# Mutations in an antibody Fv designed against a bacterial DUF4248 domain-containing protein

## Sequences and site

The target is a bacterial DUF4248 domain-containing protein, or possibly one domain of it: MEDEPVFRIRTYRKKELAHLYCPDITERCAIRTLTHWIKLNKELYAALLHTGYTPRARTFVPKQVSIIVRYLDEP

The starting Fv pairs a heavy chain (HC) and a light chain (LC) variable domain: VH: QVQLVQSGAEVKKPGASVKVSCKASGYTFNSGSLHWVRQAPGQGLEWIGYIKVFPGIPYYNQKFKNRVTMTRDTSTSTAYMELSRLRSEDTAVYYCARTEFREEIERKIIDIWGQGTTLTVSS VL: DIQMTQSPSSLSASVGDRVTITCKASQSLSSNGNNYLNWYQQKPGKAPKLLIYAASYLQSGVPSRFSGSGSGTDFTLTISPVQAEDFATYYCQQDYSKPLTFGAGTKLELK

The predicted pose of the binder on its target:
Amino acid sequence: MEDEPVFRIRTYRKKELAHLYCPDITERCAIRTLTHWIKLNKELYAALLHTGYTPRARTFVPKQVSIIVRYLDEP
Amino acid sequence: QVQLVQSGAEVKKPGASVKVSCKASGYTFNSGSLHWVRQAPGQGLEWIGYIKVFPGIPYYNQKFKNRVTMTRDTSTSTAYMELSRLRSEDTAVYYCARTEFREEIERKIIDIWGQGTTLTVSS
Amino acid sequence: DIQMTQSPSSLSASVGDRVTITCKASQSLSSNGNNYLNWYQQKPGKAPKLLIYAASYLQSGVPSRFSGSGSGTDFTLTISPVQAEDFATYYCQQDYSKPLTFGAGTKLELK
């Protein structure tokens, strides 16, 4: 893999995006970590909930990814 | 108004370490990242790395990876960069710079810089 | 690492002139219609100031006499008309990949 230098706003599976943010731990731990970061950042969490996000979501649509990048920066 | 205020000038001997601070005000510190860039006398700009303030994860230019540590203290809205095993080639002005999200392109851009911290490394 | 080549390294211009500074990247800085190229102005003894981001977007508070264009590997910064306060060094910077890299700078001298 891959031509990695450029992160793009697109649809991601939660596991895929979590791995990009946390590449050095297991996928399960990465998902938990990203979910925890989202909940811990009150402004991020509120913005995502407004889009219909729930902690059990498996996919982020482009608008949700853009919101995540606004608060957590690019992976 | 957004402001980044850096610590004062430093004079160090080869082999020593330096820690530069960058205090942020006028924006939400936790929602951004802070970059560190240096400029040797009469030279261009060189990127050292950055730190995501939340959750505190740094990324370093490989050139500096074994000598640089970036941290931050969210309670004081202050970022730090420490450079160890200093050499005369590390003589430069060190800048911190913050990013802000741009809606048109959906990404963060470095837009505001601190005033710079002069480091002189000499015997 | 992406190398950024600016030209010219220096130039002289009179107030009222049109100047063009170029920046060439060692690989494309474009993806999905986005350009990963920014321009900064730096005056002696001062920190850089953002002028243009994403090749062509003017930063808030920057006069409209500054404009940027280009895509792929070739980008330009245009100043028209040059004013006395535009004496400075101009840097292009790519944010396509890490490490972030800057051009070597173009020094604009008035006269």
């Amino acid at each position: 893999m891959e031509d990695e230098p450029v992160f793009r706003i697109r649809t991601y599976r939660k596991k895929e995006l979590a791995h990009l943010y946390c590449p050095d731990i297991t996928e399960r731990c990465a998902i938990r970590t990203l979910t925890h970061w989202i909940k811990l950042n009150k402004e991020l969490y509120a913005a995502l909930l407004h889009t219909g996000y729930t902690p059990r979501a498996r996919t982020f649509v482009p608008k949700q990814v853009s919101i995540i990048v606004r608060y957590l920066d690019e992976p | 108004q957004v402001q980044l205020v850096q610590s004062g000038a430093e004079v160090k001997k080869p082999g020593a370490s330096v820690k530069v601070s960058c205090k942020a005000s006028g924006y939400t510190f936790n929602s951004g990242s802070l970059h560190w860039v240096r400029q040797a006398p009469g030279q261009g700009l060189e990127w050292i790395g950055y730190i995501k303030v939340f959750p505190g994860i740094p990324y370093y230019n490989q050139k500096f990876k074994n000598r640089v540590t970036m941290t931050r203290d969210t309670s004081t809205s202050t970022a730090y960069m420490e450079l160890s095993r200093l050499r005369s080639e590390d003589t430069a002005v060190y800048y911190c710079a913050r990013t802000e999200f741009r809606e048109e392109i959906e990404r963060k851009i470095i837009d505001i810089w601190g005033q710079g911290t002069t480091l002189t490394v000499s015997s | 690492d992406i190398q950024m080549t600016q030209s010219p390294s220096s130039l002289s211009a009179s107030v009222g002139d049109r100047v063009t500074i170029t920046c060439k990247a060692s690989q494309s800085l474009s993806s999905n219609g986005n350009n990963y190229l920014n321009w900064y102005q730096q005056k002696p003894g001062k920190a850089p100031k953002l002028l243009i981001y994403a090749a062509s977007y003017l930063q808030s508070g920057v006069p409209s006499r500054f404009s940027g264009s280009g895509s792929g590997t070739d980008f330009t910064l245009t100043i028209s008309p040059v004013q006395a306060e535009d004496f400075a060094t101009y840097y292009c910077q790519q944010d396509y990949s890490k490490p972030l890299t800057f051009g070597a700078g173009t020094k604009l001298e008035l006269k």

The site centres on a target helix carrying S66 and V69 to L72, and on the acidic loop residues D73 and E74 that follow it. In the starting design, the HC covers this stretch and a neighbouring patch of W37, L40 and N41, while the LC rests on V6 near the target's N terminus.

Binder residues are marked HC or LC, and unmarked residues belong to the target. Numbering is sequential along each chain and follows no antibody scheme. All structures and outcomes here are model predictions, and none comes from an experiment.

## Trial 1: HC E106L

The mutation is E to L at HC position 106, where the glutamate hydrogen-bonds to S66. Predicted binding stays about the same, and the starting design is kept. The leucine lies against I9 instead, so a hydrophobic contact may offset the lost polar one.

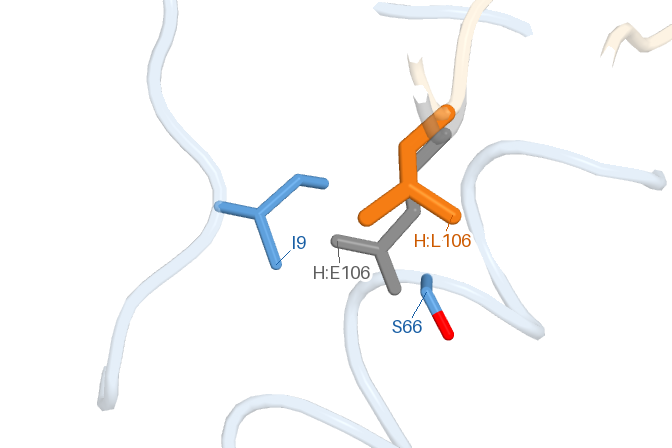
HC E106L is shown with I9 and S66, with the old side chain in gray, the new one in orange and target residues in blue. Throughout, dashed lines are the polar contacts of just the one model drawn; only those that persist from model to model count as bonds in the text.

## Trial 2: HC T28S and LC Y36W

This trial combines T to S at HC position 28 with Y to W at LC position 36. The threonine has no stable contact, and the tyrosine rests on V6. The pair is predicted to improve binding and is carried forward in the best design so far. HC S28 grazes E43, LC W36 makes no lasting contact, and HC R107 gains a salt bridge to E74. That bridge may explain the gain, but neither mutation can be credited alone.

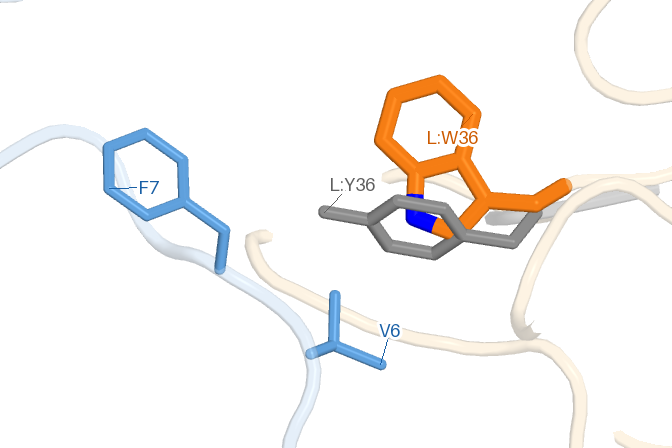
LC Y36W is shown with V6 and F7.

## Trial 3: HC K108D

HC K108 lies against R70 and D73 and hydrogen-bonds to the R70 backbone. Changing K to D at this position is expected to reduce affinity sharply. The Fv can no longer be placed reliably on the target, plausibly because D73 and E74 repel the added carboxylate.

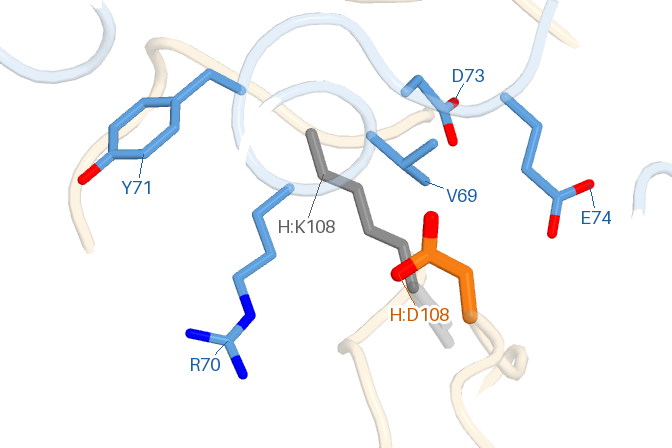
HC K108D is shown with V69, R70, Y71, D73 and E74.

## Trial 4: HC S31A

S to A at HC position 31 removes the hydroxyl from a residue that only brushes R70. The mutation is predicted to weaken binding. Alanine keeps that marginal contact and HC K108 gains a salt bridge to D73, so the contacts do not explain the loss.

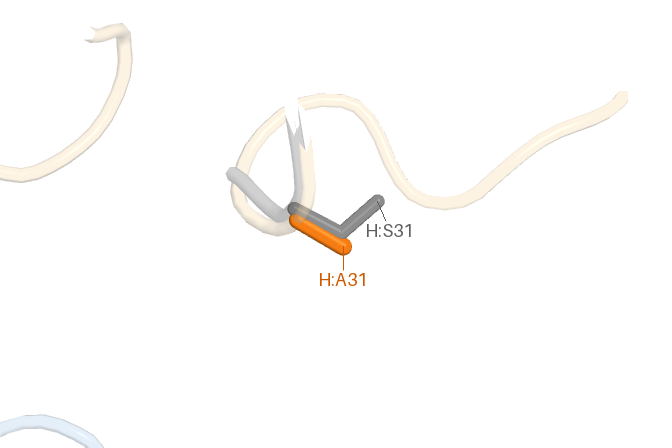
HC S31A is shown with no target residue near enough to draw.

## Trial 5: HC F101Y

F to Y at HC position 101 adds a hydroxyl to a ring that sits against R70. Expected affinity is essentially unchanged, and phenylalanine stays. Tyrosine preserves the ring contact, which probably accounts for the tolerance. Elsewhere, LC S31 gains a hydrogen bond to E4, while HC E106 loses its bond to S66.

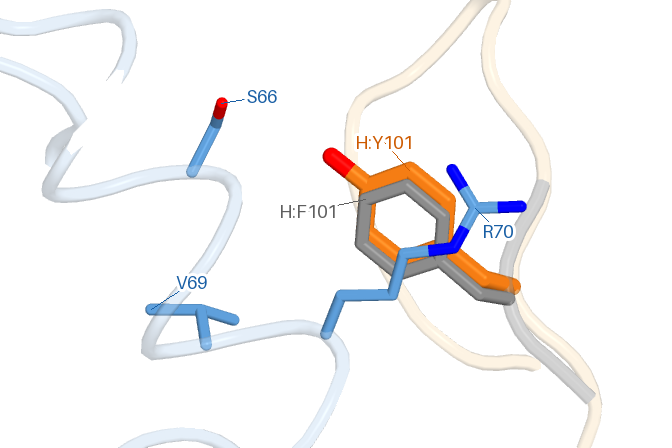
HC F101Y is shown with S66, V69 and R70.

## Trial 6: HC F101H

The same ring on R70 now changes from F to H at HC position 101. This is predicted to impair binding severely. Histidine still meets R70 and even hydrogen-bonds to it, and HC Q62 reaches M1. However, HC K52 loses a hydrogen bond to the L72 backbone, and HC R107 loses its bridge to E74. A smaller, polar ring may seat the loop less well.

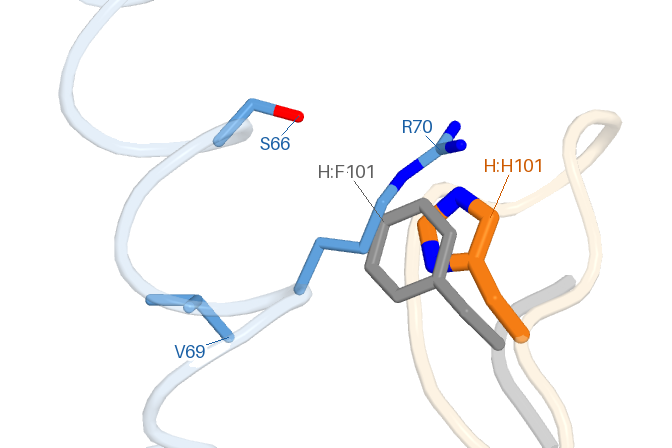
HC F101H is shown with S66, V69 and R70.

## Trial 7: HC F54L

HC F54 nestles among W37, L40, N41 and L72. Mutating F to L here is predicted to weaken binding greatly. Leucine keeps L40 and N41 but loses W37 and L72. New contacts from HC N30 to N41, HC S31 to E43 and HC K52 to L72 do not compensate. This mostly hydrophobic patch appears to need a broad aromatic ring to span it.

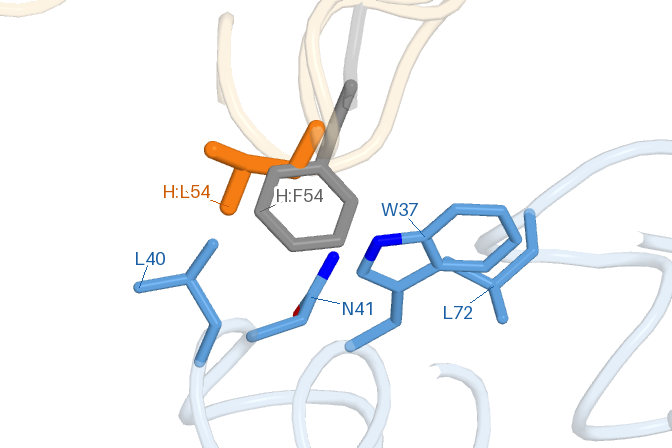
HC F54L is shown with W37, L40, N41 and L72.

## Trial 8: HC R107P

R to P at HC position 107 replaces the arginine that lies along E74 and forms a salt bridge with it. The change is expected to reduce affinity markedly. Proline finds no stable contact, and hydrogen bonds from HC K52 to L72, HC E106 to S66 and HC K108 to R70 disappear. Besides removing the charge, proline probably distorts the CDR-H3 loop.

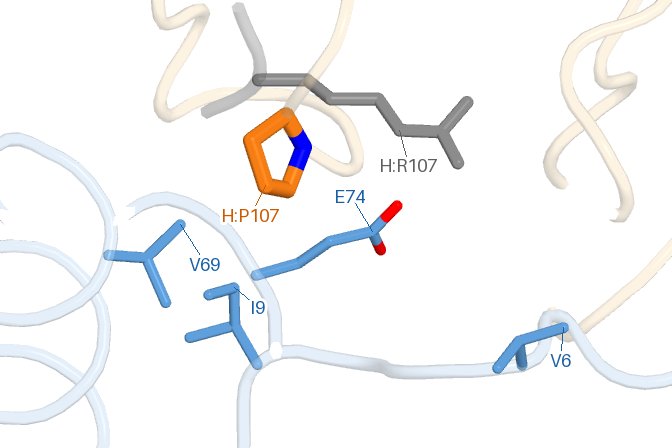
HC R107P is shown with V6, I9, V69 and E74.

## Trial 9: HC R107N

The same partner of E74 changes from R to N at HC position 107. This is predicted to impair binding, though less than proline does. Asparagine hydrogen-bonds to E74, while HC E106 loses its bond to S66. A short, neutral amide seems only a partial substitute for the charge pair.

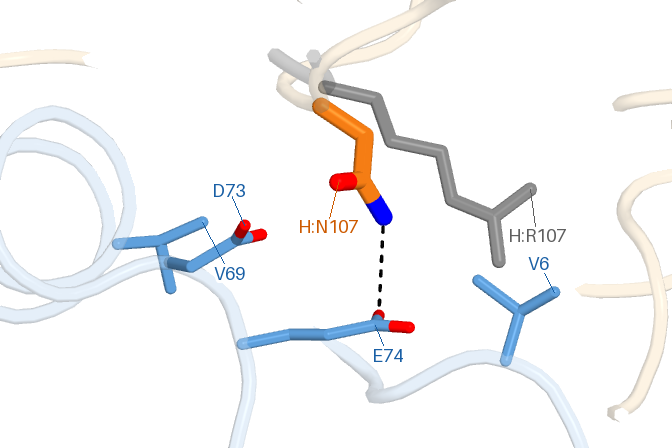
HC R107N is shown with V6, V69, D73 and E74.

## Trial 10: HC F101Y and HC E103P

F to Y at HC position 101 is paired with E to P at HC position 103. Both original residues engage R70, the first by packing and the second through a salt bridge. Together, the mutations are predicted to weaken binding. Tyrosine stays on R70, proline makes no persistent contact, and HC K108 gains a bridge to D73. Since tyrosine alone is neutral in trial 5, proline is the likely cause, through the lost bridge or a stiffer backbone.

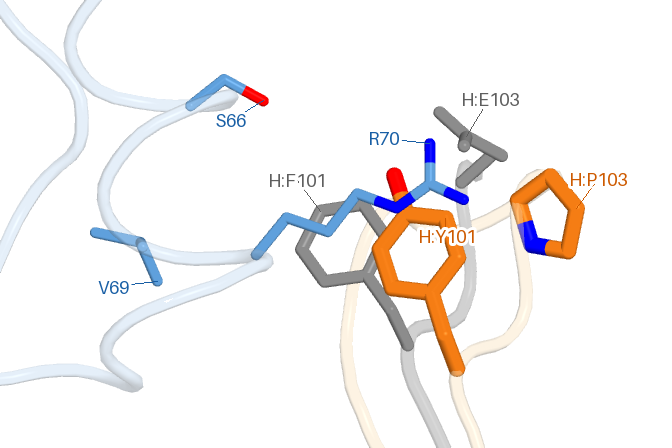
HC F101Y and HC E103P are shown with S66, V69 and R70.

## Trial 11: LC Y96R

Y to R at LC position 96 replaces a ring resting on V6. The mutation is expected to reduce affinity. Arginine only skims E4 and V6, and the bridge from HC R107 to E74 is lost. A flexible, charged side chain probably covers the nonpolar valine less well than a ring.

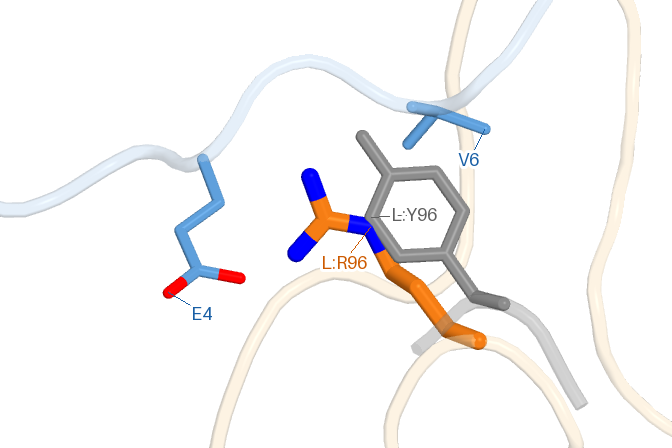
LC Y96R is shown with E4 and V6.

## Trial 12: HC F54M and HC F101M

This trial changes F to M at both HC position 54, which contacts W37, L40, N41 and L72, and HC position 101, which contacts R70. The combination is predicted to impair binding severely. No reliable bound arrangement emerges. Flexible methionines may lack the flat surfaces these sites favor, but their separate effects are unknown.

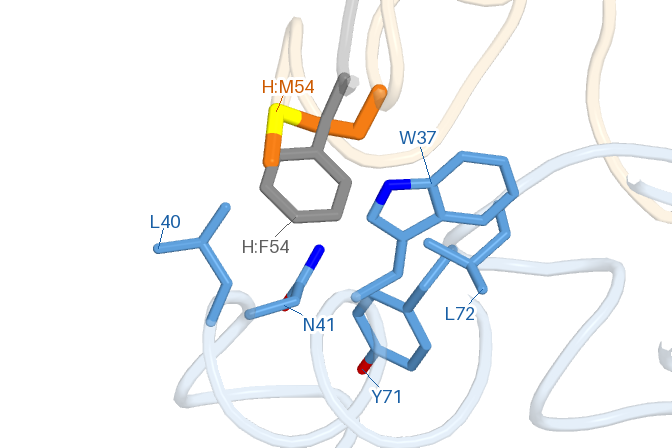
HC F54M is shown with W37, L40, N41, Y71 and L72.

## Trial 13: HC K52Y

HC K52 lies against D73 and hydrogen-bonds to the backbone of L72 and E74. Changing K to Y at this position is predicted to weaken binding greatly. The complex is too uncertain to assign new contacts. A bulky, neutral ring probably cannot replace a slender, positive donor among backbone carbonyls and acidic side chains.

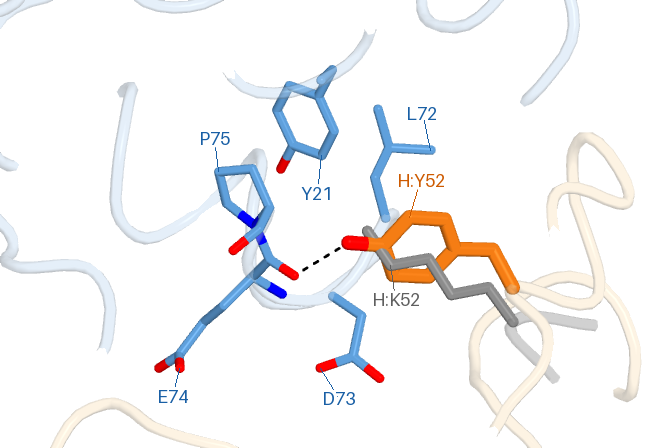
HC K52Y is shown with Y21, L72, D73, E74 and P75.

## Trial 14: HC K108N

K to N at HC position 108 shortens the residue that contacts R70 and D73 and bonds to the R70 backbone. The mutation is predicted to strengthen binding greatly and joins the best design so far. Asparagine hydrogen-bonds to the V69 backbone and to D73, against which it also packs. In CDR-H1, HC N30 gains hydrogen bonds to N41 and E43, and HC G32 pairs backbone to backbone with R70. The compact amide may let the HC settle closer, without the repulsion inferred for the similarly sized aspartate.

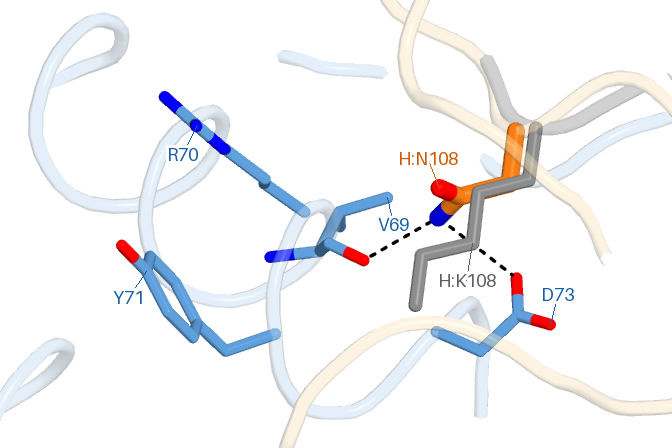
HC K108N is shown with V69, R70, Y71 and D73.

## Trial 15: HC S31A

S to A at HC position 31 recurs, with the serine now resting on Y71. Predicted binding is about level with the best design so far, and serine is retained. Alanine also sits on Y71, so the hydroxyl seems dispensable here. The contrast with trial 4 suggests that this mutation's effect depends on the surrounding interface.

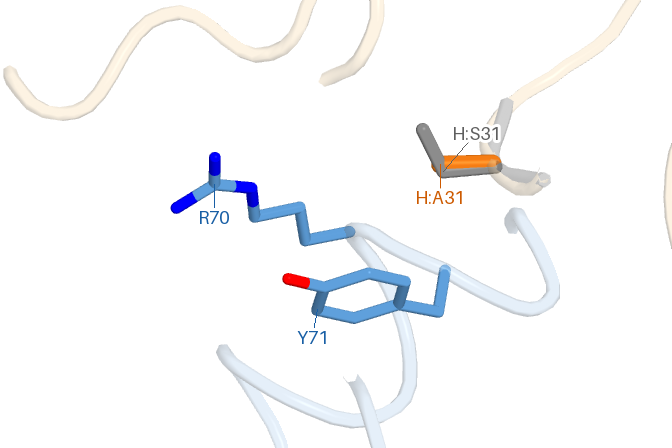
HC S31A is shown with R70 and Y71.

## Trial 16: HC F101A

F to A at HC position 101 removes a ring that now covers S66, V69 and R70. This is expected to reduce affinity sharply. Alanine reaches only R70. HC S28 loses a hydrogen bond to E43, HC R107 leaves V6, and HC E106 trades its bond to S66 for packing, although HC N108 gains a bond to the R70 backbone. The ring's bulk probably both covers the helix and supports nearby contacts.

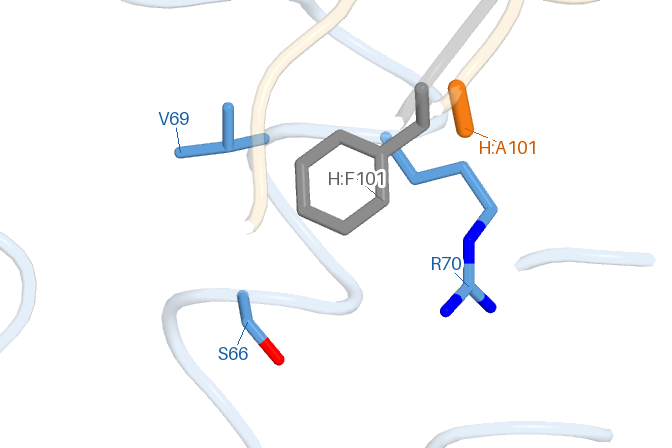
HC F101A is shown with S66, V69 and R70.

## Trial 17: HC F101Y

F to Y at HC position 101 is repeated, this time with the original ring on S66, V69 and R70. Expected affinity again stays about the same, and phenylalanine is kept. Tyrosine contacts only R70, and HC E106 loses its bond to S66. Histidine and alanine also retain R70, so a large aromatic ring appears to matter beyond that contact alone.

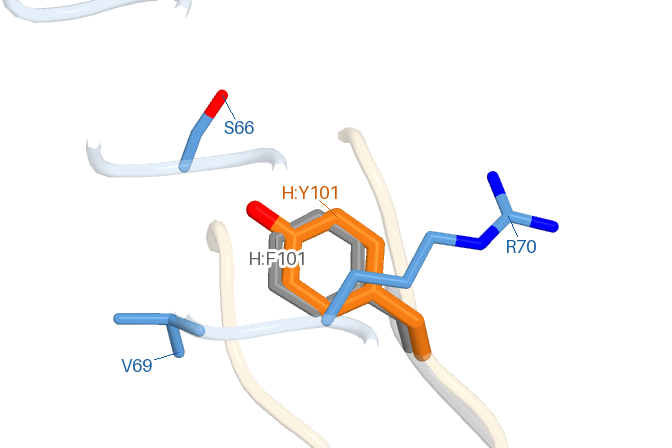
HC F101Y is shown with S66, V69 and R70.

## The design with HC T28S, HC K108N and LC Y36W

The best design overall carries the mutations from trials 2 and 14, which together are expected to enhance affinity greatly over the start.

Its sequence is: VH: QVQLVQSGAEVKKPGASVKVSCKASGYSFNSGSLHWVRQAPGQGLEWIGYIKVFPGIPYYNQKFKNRVTMTRDTSTSTAYMELSRLRSEDTAVYYCARTEFREEIERNIIDIWGQGTTLTVSS VL: DIQMTQSPSSLSASVGDRVTITCKASQSLSSNGNNWLNWYQQKPGKAPKLLIYAASYLQSGVPSRFSGSGSGTDFTLTISPVQAEDFATYYCQQDYSKPLTFGAGTKLELK

Its interface is modelled with confidence. HC S28 hydrogen-bonds to E43, LC W36 now joins LC S31 and LC Y96 around V6, and LC N32 bonds to the F7 backbone.

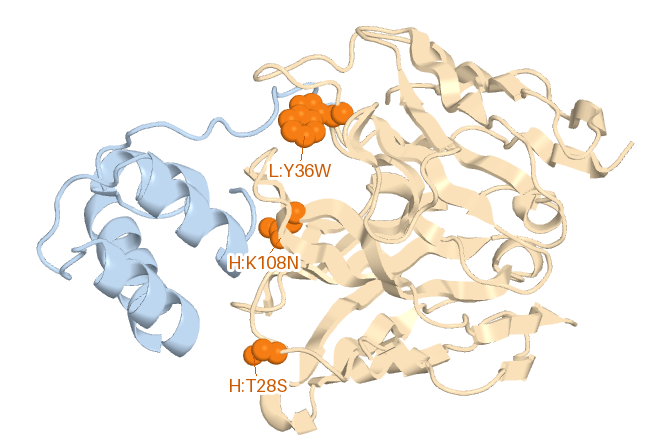
The final complex is shown with the target in pale blue, the binder in pale orange and the mutated side chains as orange spheres.

## What this target wants from a binder

The predictions favor large aromatic side chains: phenylalanine at HC 54 across W37, L40 and L72, phenylalanine or tyrosine at HC 101 against R70, and tyrosine over arginine at LC 96 on V6. Around D73 and E74, they favor hydrogen-bond donors of suitable reach, with lysine at HC 52, arginine at HC 107 and a short, neutral asparagine at HC 108. Leucine at HC 106 is tolerated in the starting design, while tolerance of alanine at HC 31 depends on context.

They disfavor smaller replacements for the HC phenylalanines, tyrosine at HC 52, a negative charge at HC 108, loss of the arginine at HC 107, and proline at HC 103 or HC 107.